Researcher: Which surface of the target does the binder cover?

Modeller: The target is nascent polypeptide-associated complex protein from Euryarchaeota, and the binder covers its N-terminal helical region and the neighbouring strands. Every structure and outcome here is computed, and no binding has been measured.

Researcher: The target sequence is MFDQKKMRKLMKRAGVKMTEIEAEEVIIKTPDEEYVFKNPDVAVISAAGQKTFQLSGNYITRRRKKEIPEKDIKLVAERANCTAEEAEKSLREAEGDIAAAILQLTKE

The starting design, a 65-residue minibinder, is SIYERRARRIEELLNRLAPDWRFTYRGVDEEGVYVYLSRKGVVAEVPPENLQRLIDLLEEAIAAQ

Here is the predicted structure of the unmutated complex.
Amino acid sequence: MFDQKKMRKLMKRAGVKMTEIEAEEVIIKTPDEEYVFKNPDVAVISAAGQKTFQLSGNYITRRRKKEIPEKDIKLVAERANCTAEEAEKSLREAEGDIAAAILQLTKE
Amino acid sequence: SIYERRARRIEELLNRLAPDWRFTYRGVDEEGVYVYLSRKGVVAEVPPENLQRLIDLLEEAIAAQ
Repeated sequence: MFDQKKMRKLMKRAGVKMTEIEAEEVIIKTPDEEYVFKNPDVAVISAAGQKTFQLSGNYITRRRKKEIPEKDIKLVAERANCTAEEAEKSLREAEGDIAAAILQLTKE
Repeated sequence: SIYERRARRIEELLNRLAPDWRFTYRGVDEEGVYVYLSRKGVVAEVPPENLQRLIDLLEEAIAAQ
């Protein structure tokens, strides 16, 4: 019968390139949410010198926790002479504002 | 368009020859149509200029069964 080897030969004869992408997971991150695709179908299209990825499959959404950049945590900890945990907590309370976070930690 | 008719023909032939392959297509400007044939972990991209050649080969393969 017509197995994958025969199909690959047929596609090659037709001038078609077969690409293998076994995607286990694709995550689309927005500021508030993530779209998580498990085992989706992913195709790469090359046309006019550009590559386009096509994604299809079932997905779920989940809420994101805001991430505070590690560099910002280190900066606040250094400037306020505190632990990374204290710097991270202050940054979350200051909604990512470094100057406010430092001031909050150094205030008496 | 002739490209959309060719794409539909490929879908018909694929279903007869290799129904475990999925079919989709995308129109492009200038009435071009790209056809995508896929099976888990494998994707084939067929540009508009190759549609008729693919049809011919699929028809040949079916006739040889």

How do they meet?

Modeller: The binder's third strand pairs with the target backbone at K17, T19 and I21, while its second helix lies against target L10, R13 and A14. Each trial is compared with the best design so far.

Researcher: What happens with R39F and A44L?

Modeller: They give a better predicted binder and are carried forward. On the third strand, A44 touched only target M11, whereas leucine also reaches V16 and M18, plausibly filling that hydrophobic patch better. In a loop, F39 gives up arginine's hydrogen bond to target Q4. Neither substitution is tested alone.

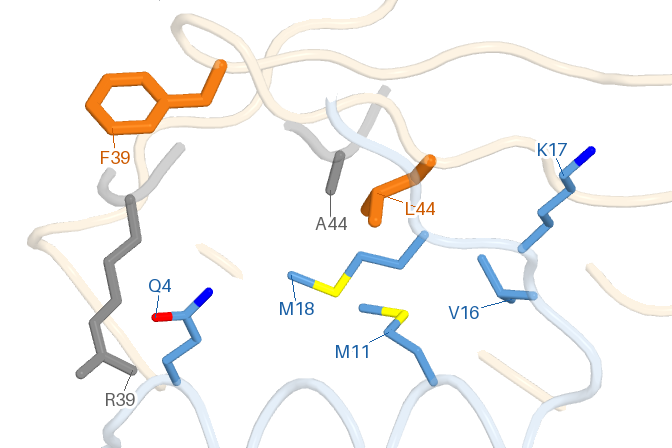
A44L and R39F near target Q4, M11, V16 and M18, with old side chains gray, new ones orange and target residues blue. These views use one predicted model apiece and draw its polar contacts as dashes; the discussion ignores those that don't recur across predictions.

Researcher: Next, L37S with F39R?

Modeller: That is a large predicted gain, and both are kept. Neither old residue had a steady target contact. Serine on the second strand now meets target I45, while R39 only grazes D41, Q54 and S56. Binder W21 and R26 gain hydrogen bonds to the target's F2 backbone and Q54 respectively, so the benefit may come from a broader resettling.

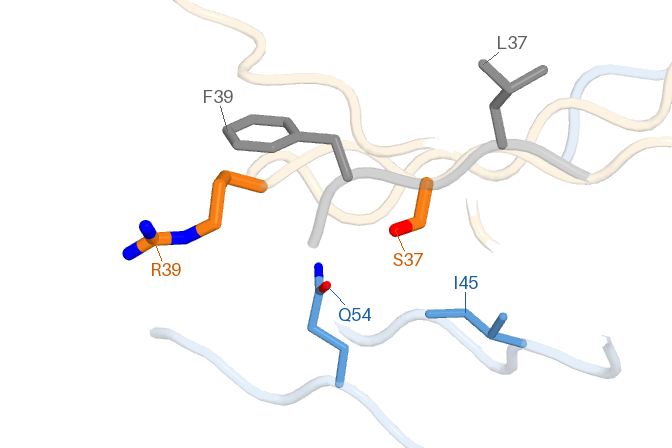
L37S and F39R near target I45 and Q54, with the old binder laid onto the new pose.

Researcher: And W21M with V42W?

Modeller: The modelled interaction gets much weaker, so both are dropped. Methionine in the loop loses W21's hydrogen bond to target F2 and its contact with M18. The bulky W42 adds target Q4, M7 and R8, but binder V28 loses its backbone pairing with target A48, and binder V35 leaves A47. The new contacts may come at the expense of the overall fit.

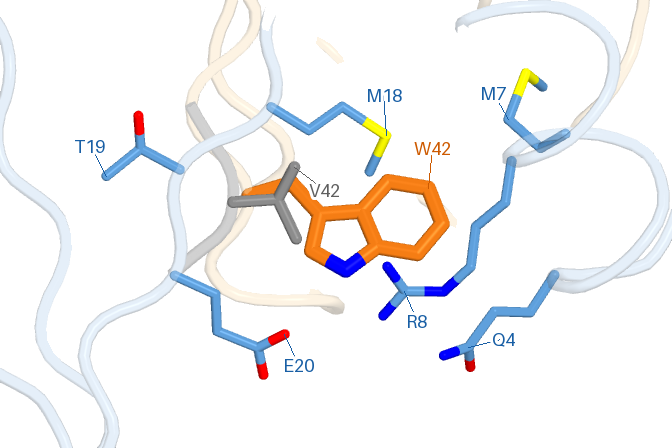
V42W among target Q4, M7, R8, M18 and E20.

Researcher: What about F23L and R26I, on the first strand?

Modeller: This is a far poorer predicted binder. Leucine scarcely reaches target M7, where the larger phenylalanine rested. Isoleucine keeps target I45 but cannot replace arginine's hydrogen bond to Q54. The contacts with target A47 and A48 also go.

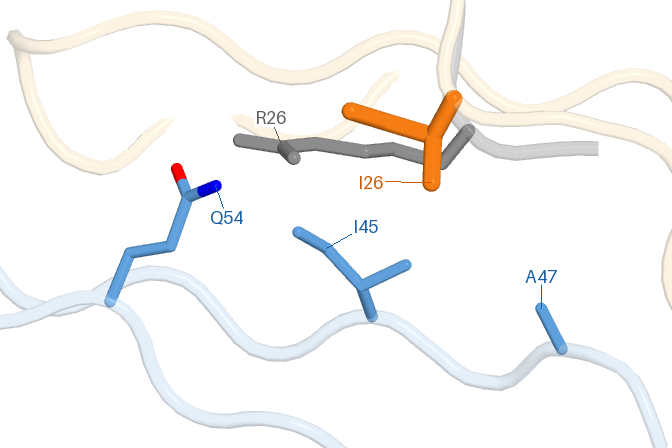
R26I beside target I45, A47 and Q54.

Researcher: How do A18E, F23N, S38V and L54H fare together?

Modeller: The design is much less likely to bind, by the model, and no reliable pose emerges. F23 had covered target M7, and L54 had sat against M11, A14 and V16, so polar replacements plausibly suit these greasy surfaces badly. A18 had brushed target F2 and M7, and S38 had a backbone hydrogen bond to Q54. The blame cannot be divided.

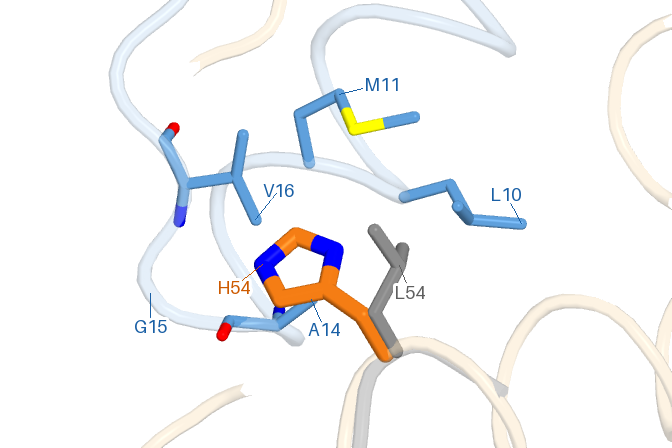
L54H near target M11, A14 and V16, with the variant laid onto the earlier design's pose.

Researcher: What of R26F, D29N, V33W and R39F?

Modeller: They are predicted to be advantageous, and all are carried forward. F26 keeps target I45 without the hydrogen bond to Q54, and N29, like aspartate, only skims S46 and A47. W33, on the second strand, reaches target K17, which valine did not, and binder E45 gains a salt bridge to that lysine. F39 now rests against target Q54, its backbone hydrogen-bonded to S56. The credit belongs to the group.

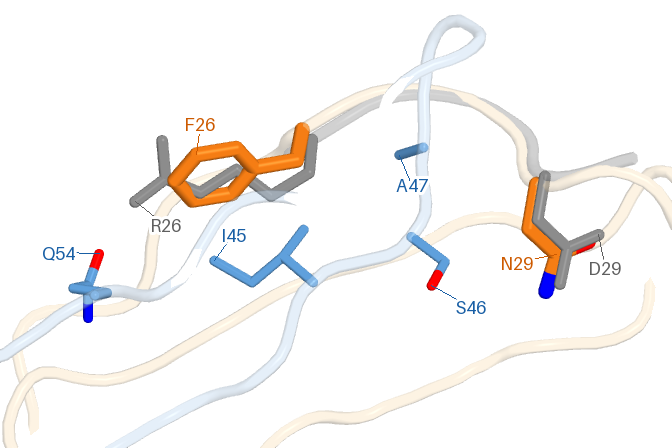
R26F and D29N beside target I45, S46, A47 and Q54.

Researcher: Then N29V and S38L?

Modeller: A large predicted loss follows. Valine settles against target A47 and leucine against Q54 and S56, but position 38 loses its backbone hydrogen bond to Q54. Binder V28, V35 and F39 also lose their partners, suggesting that the added hydrophobic contacts displace the sheet.

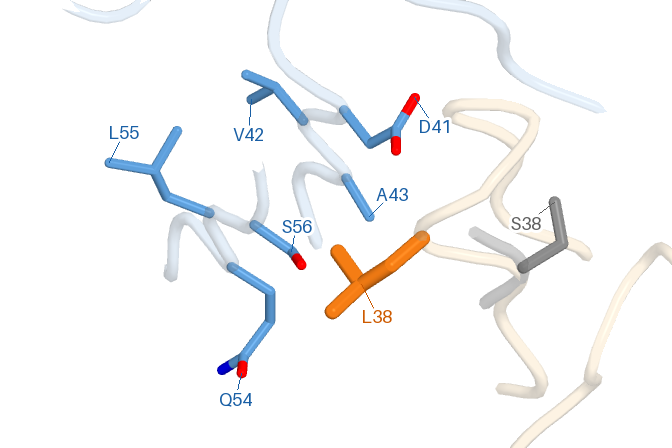
S38L near target Q54 and S56, with the old binder laid onto the new pose.

Researcher: What do P47K and L57A do?

Modeller: They are predicted to be tolerated, without displacing the best design so far. The loop proline only brushed target G15, and lysine finds no steady partner. In the second helix, alanine gives up most of leucine's contact with target R13 and A14, which appears dispensable.

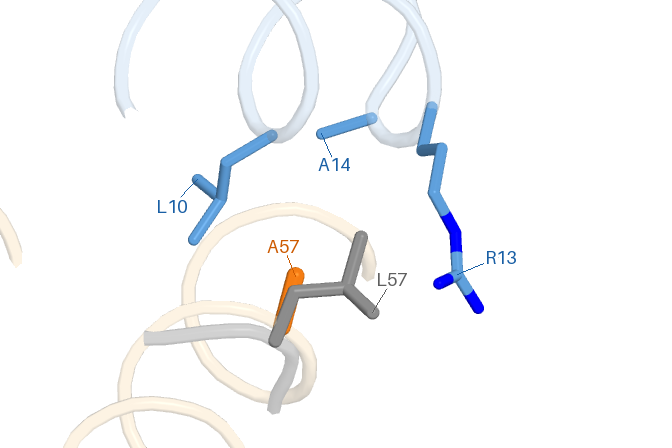
L57A facing target L10, R13 and A14.

Researcher: And G27F with S37Q?

Modeller: These are predicted to be highly damaging. Phenylalanine presses against target A47, which glycine hardly reached. Glutamine retains serine's contact with target I45 and its hydrogen bond to Q54. Yet binder V28, V35 and S38 lose their holds on target A48, A47 and Q54, perhaps because the strands have no room for the added bulk.

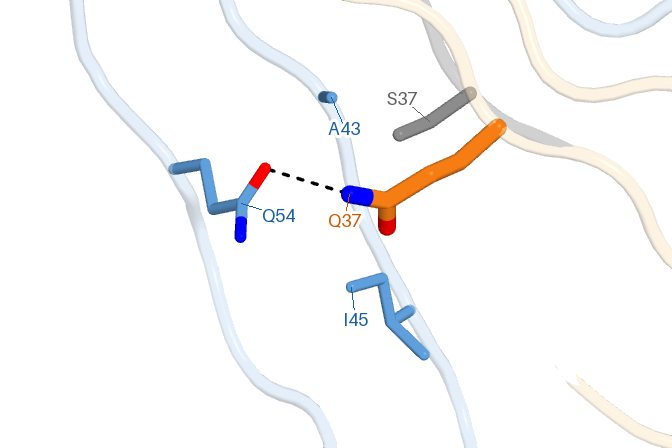
S37Q beside target A43, I45 and Q54.

Researcher: How about A18G and G41S?

Modeller: The modelled interaction gets weaker. G18, in a loop, loses alanine's light touch on target F2 and M7. At the start of the third strand, serine meets target D41 and V42 more closely than glycine, while binder S38 loses its bond to Q54. Glycine may suit this spot through its backbone flexibility, though the pair leaves that uncertain.

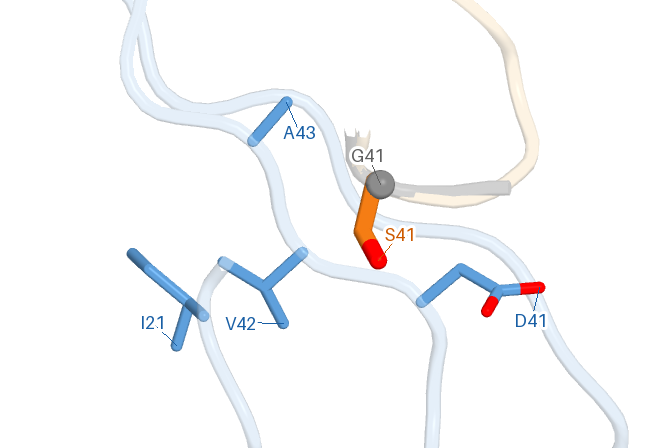
G41S near target I21, D41, V42 and A43.

Researcher: What comes of R6K and L58V?

Modeller: Predicted binding is essentially unchanged, and neither is kept. Position 6, in the first helix, has no steady target contact either way. In the second helix, valine only grazes target L10, where leucine fitted closely, so a smaller side chain seems acceptable.

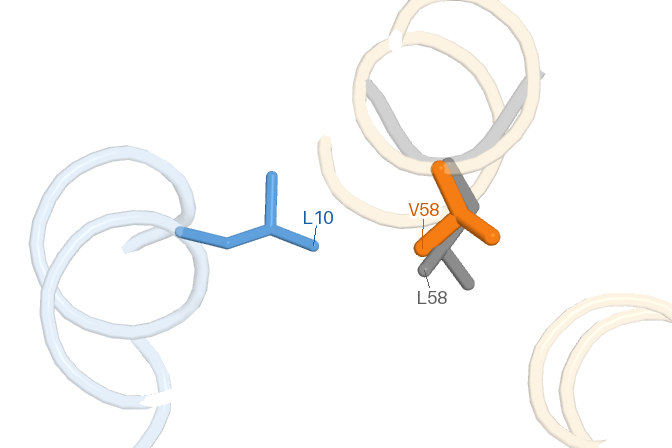
L58V facing target L10.

Researcher: And L57E with L58F?

Modeller: They make a poorer predicted binder. E57 touches target L10 and forms a salt bridge with R13, but binder E60 loses its own, so the bridge merely changes hands. F58 extends from target L10 to M11, and binder W21 loses its bond to F2. The ring may crowd the helices.

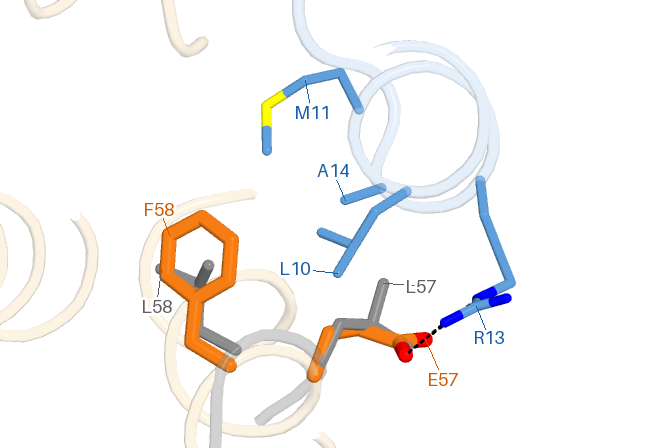
L57E and L58F against target L10, M11, R13 and A14.

Researcher: What about W21I and L58W?

Modeller: By the model, this design is far less likely to bind. Isoleucine loses W21's steady contacts with target F2, Q4 and M7, and lacks the ring NH that can donate a hydrogen bond. W58 spreads onto target M11, A14 and V16, while binder N50 and R53 lose contacts with G15 and A14. Crowding is again plausible.

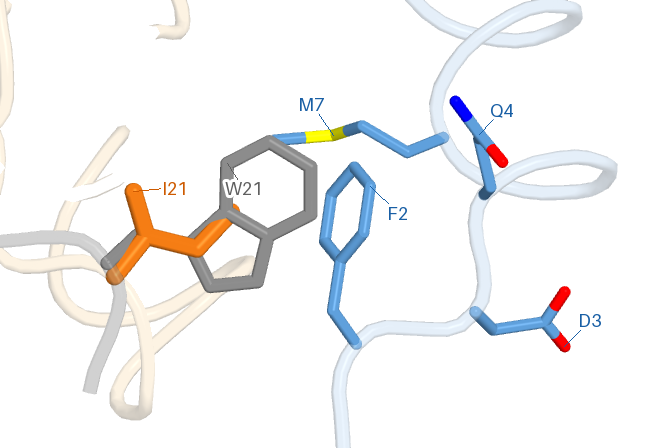
W21I near target F2, D3, Q4 and M7.

Researcher: How do E45Y, N50Q, R53Q and L54I turn out?

Modeller: They bring a large predicted loss. Y45 keeps the backbone pairing with target K17 and reaches T19, but is uncharged and loses the salt bridge. In the second helix, Q50 and Q53 lose hydrogen bonds to the target backbone from R13 to G15, and I54 no longer reaches M11. Any of these could contribute.

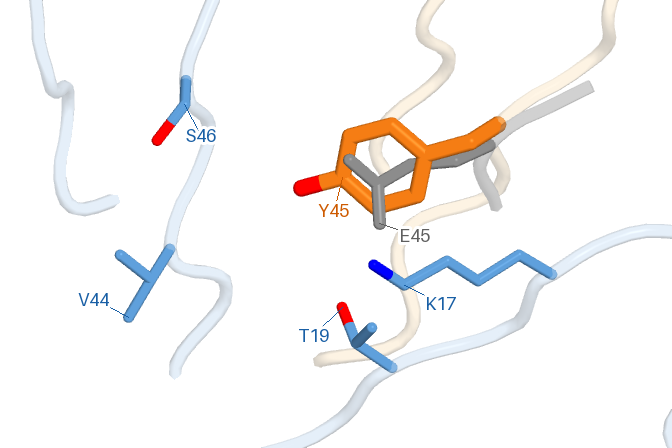
E45Y beside target K17 and T19.

Researcher: And Y3N with L57A?

Modeller: The modelled interaction stays about level, and neither is adopted. Position 3, in the first helix, has no steady target contact before or after. A57 only skims target L10, R13 and A14, again suggesting that leucine is unnecessary there.

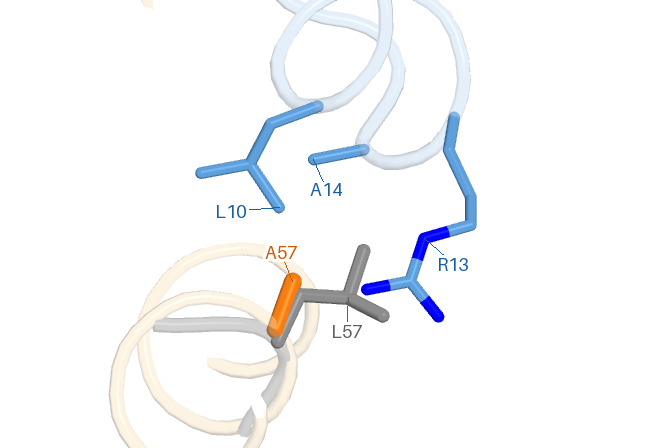
L57A beside target L10, R13 and A14.

Researcher: What happens with G27Q and V43T?

Modeller: The result is a much poorer predicted binder. Q27 reaches target I45, whereas glycine lay near A47. On the third strand, threonine stays paired with target T19 but trades valine's contact with A43 for a hydrogen bond to the V44 backbone. Binder V28, V35 and S38 again come away, as when position 27 was enlarged before.

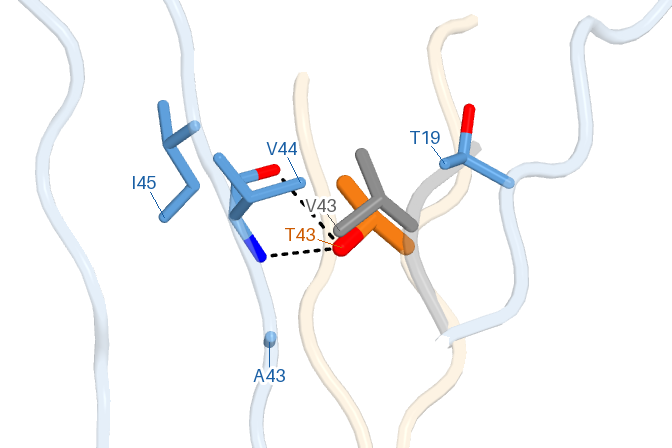
V43T near target T19, A43, V44 and I45.

Researcher: And V43R with R53V?

Modeller: The pair is predicted to be severely damaging. R43 stays paired with target T19 but, like threonine, loses A43, hinting that a nonpolar side chain fits better. V53 loses arginine's hydrogen bond to the target R13 backbone and hardly reaches A14. The V28, V35 and S38 contacts disappear too.

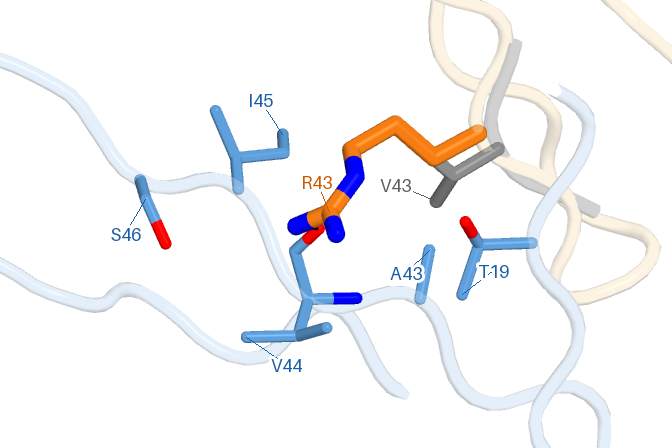
V43R near target T19, A43 and I45.

Researcher: Which design is best overall?

Modeller: The one from the sixth trial, a far better predicted binder than the start, with a confidently modelled interface. It carries R26F, D29N, V33W, L37S, R39F and A44L, and its sequence is SIYERRARRIEELLNRLAPDWRFTYFGVNEEGWYVYSSFKGVVLEVPPENLQRLIDLLEEAIAAQ

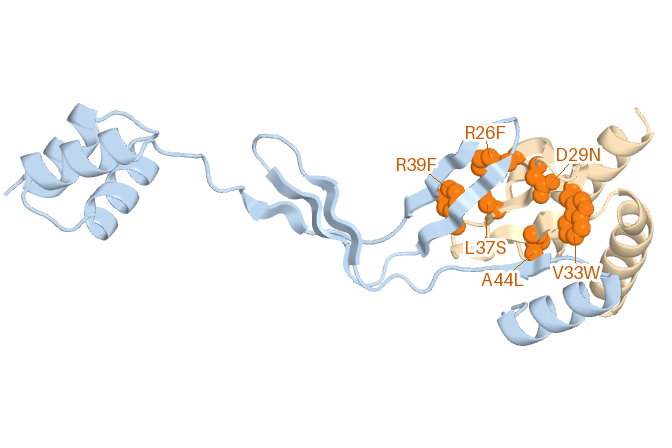
The final complex, target pale blue and binder pale orange, with side chains that differ from the start as orange spheres.

Researcher: So what does this target want from a binder?

Modeller: The predictions favor backbone contacts from binder E45 and V43 to target K17 and T19, from V28 to A48, and from S38 and F39 to Q54 and S56. They favor leucines at binder 44 and 54 over target M11 and V16, aromatic W21 and F23 against target M7, and F26 and a small S37 against target I45. Among polar contacts, they favor binder E45 beside the K17 side chain, and N50 and R53 bonding to the end of the target helix.

Binder positions 57 and 58 appear to tolerate smaller residues. Since substitutions came in groups, individual preferences remain inferences, but the predictions argue against bulk at 27, 38, 42 and 58, polar residues at 23, 43 and 54, and new side-chain contacts that cost backbone pairing.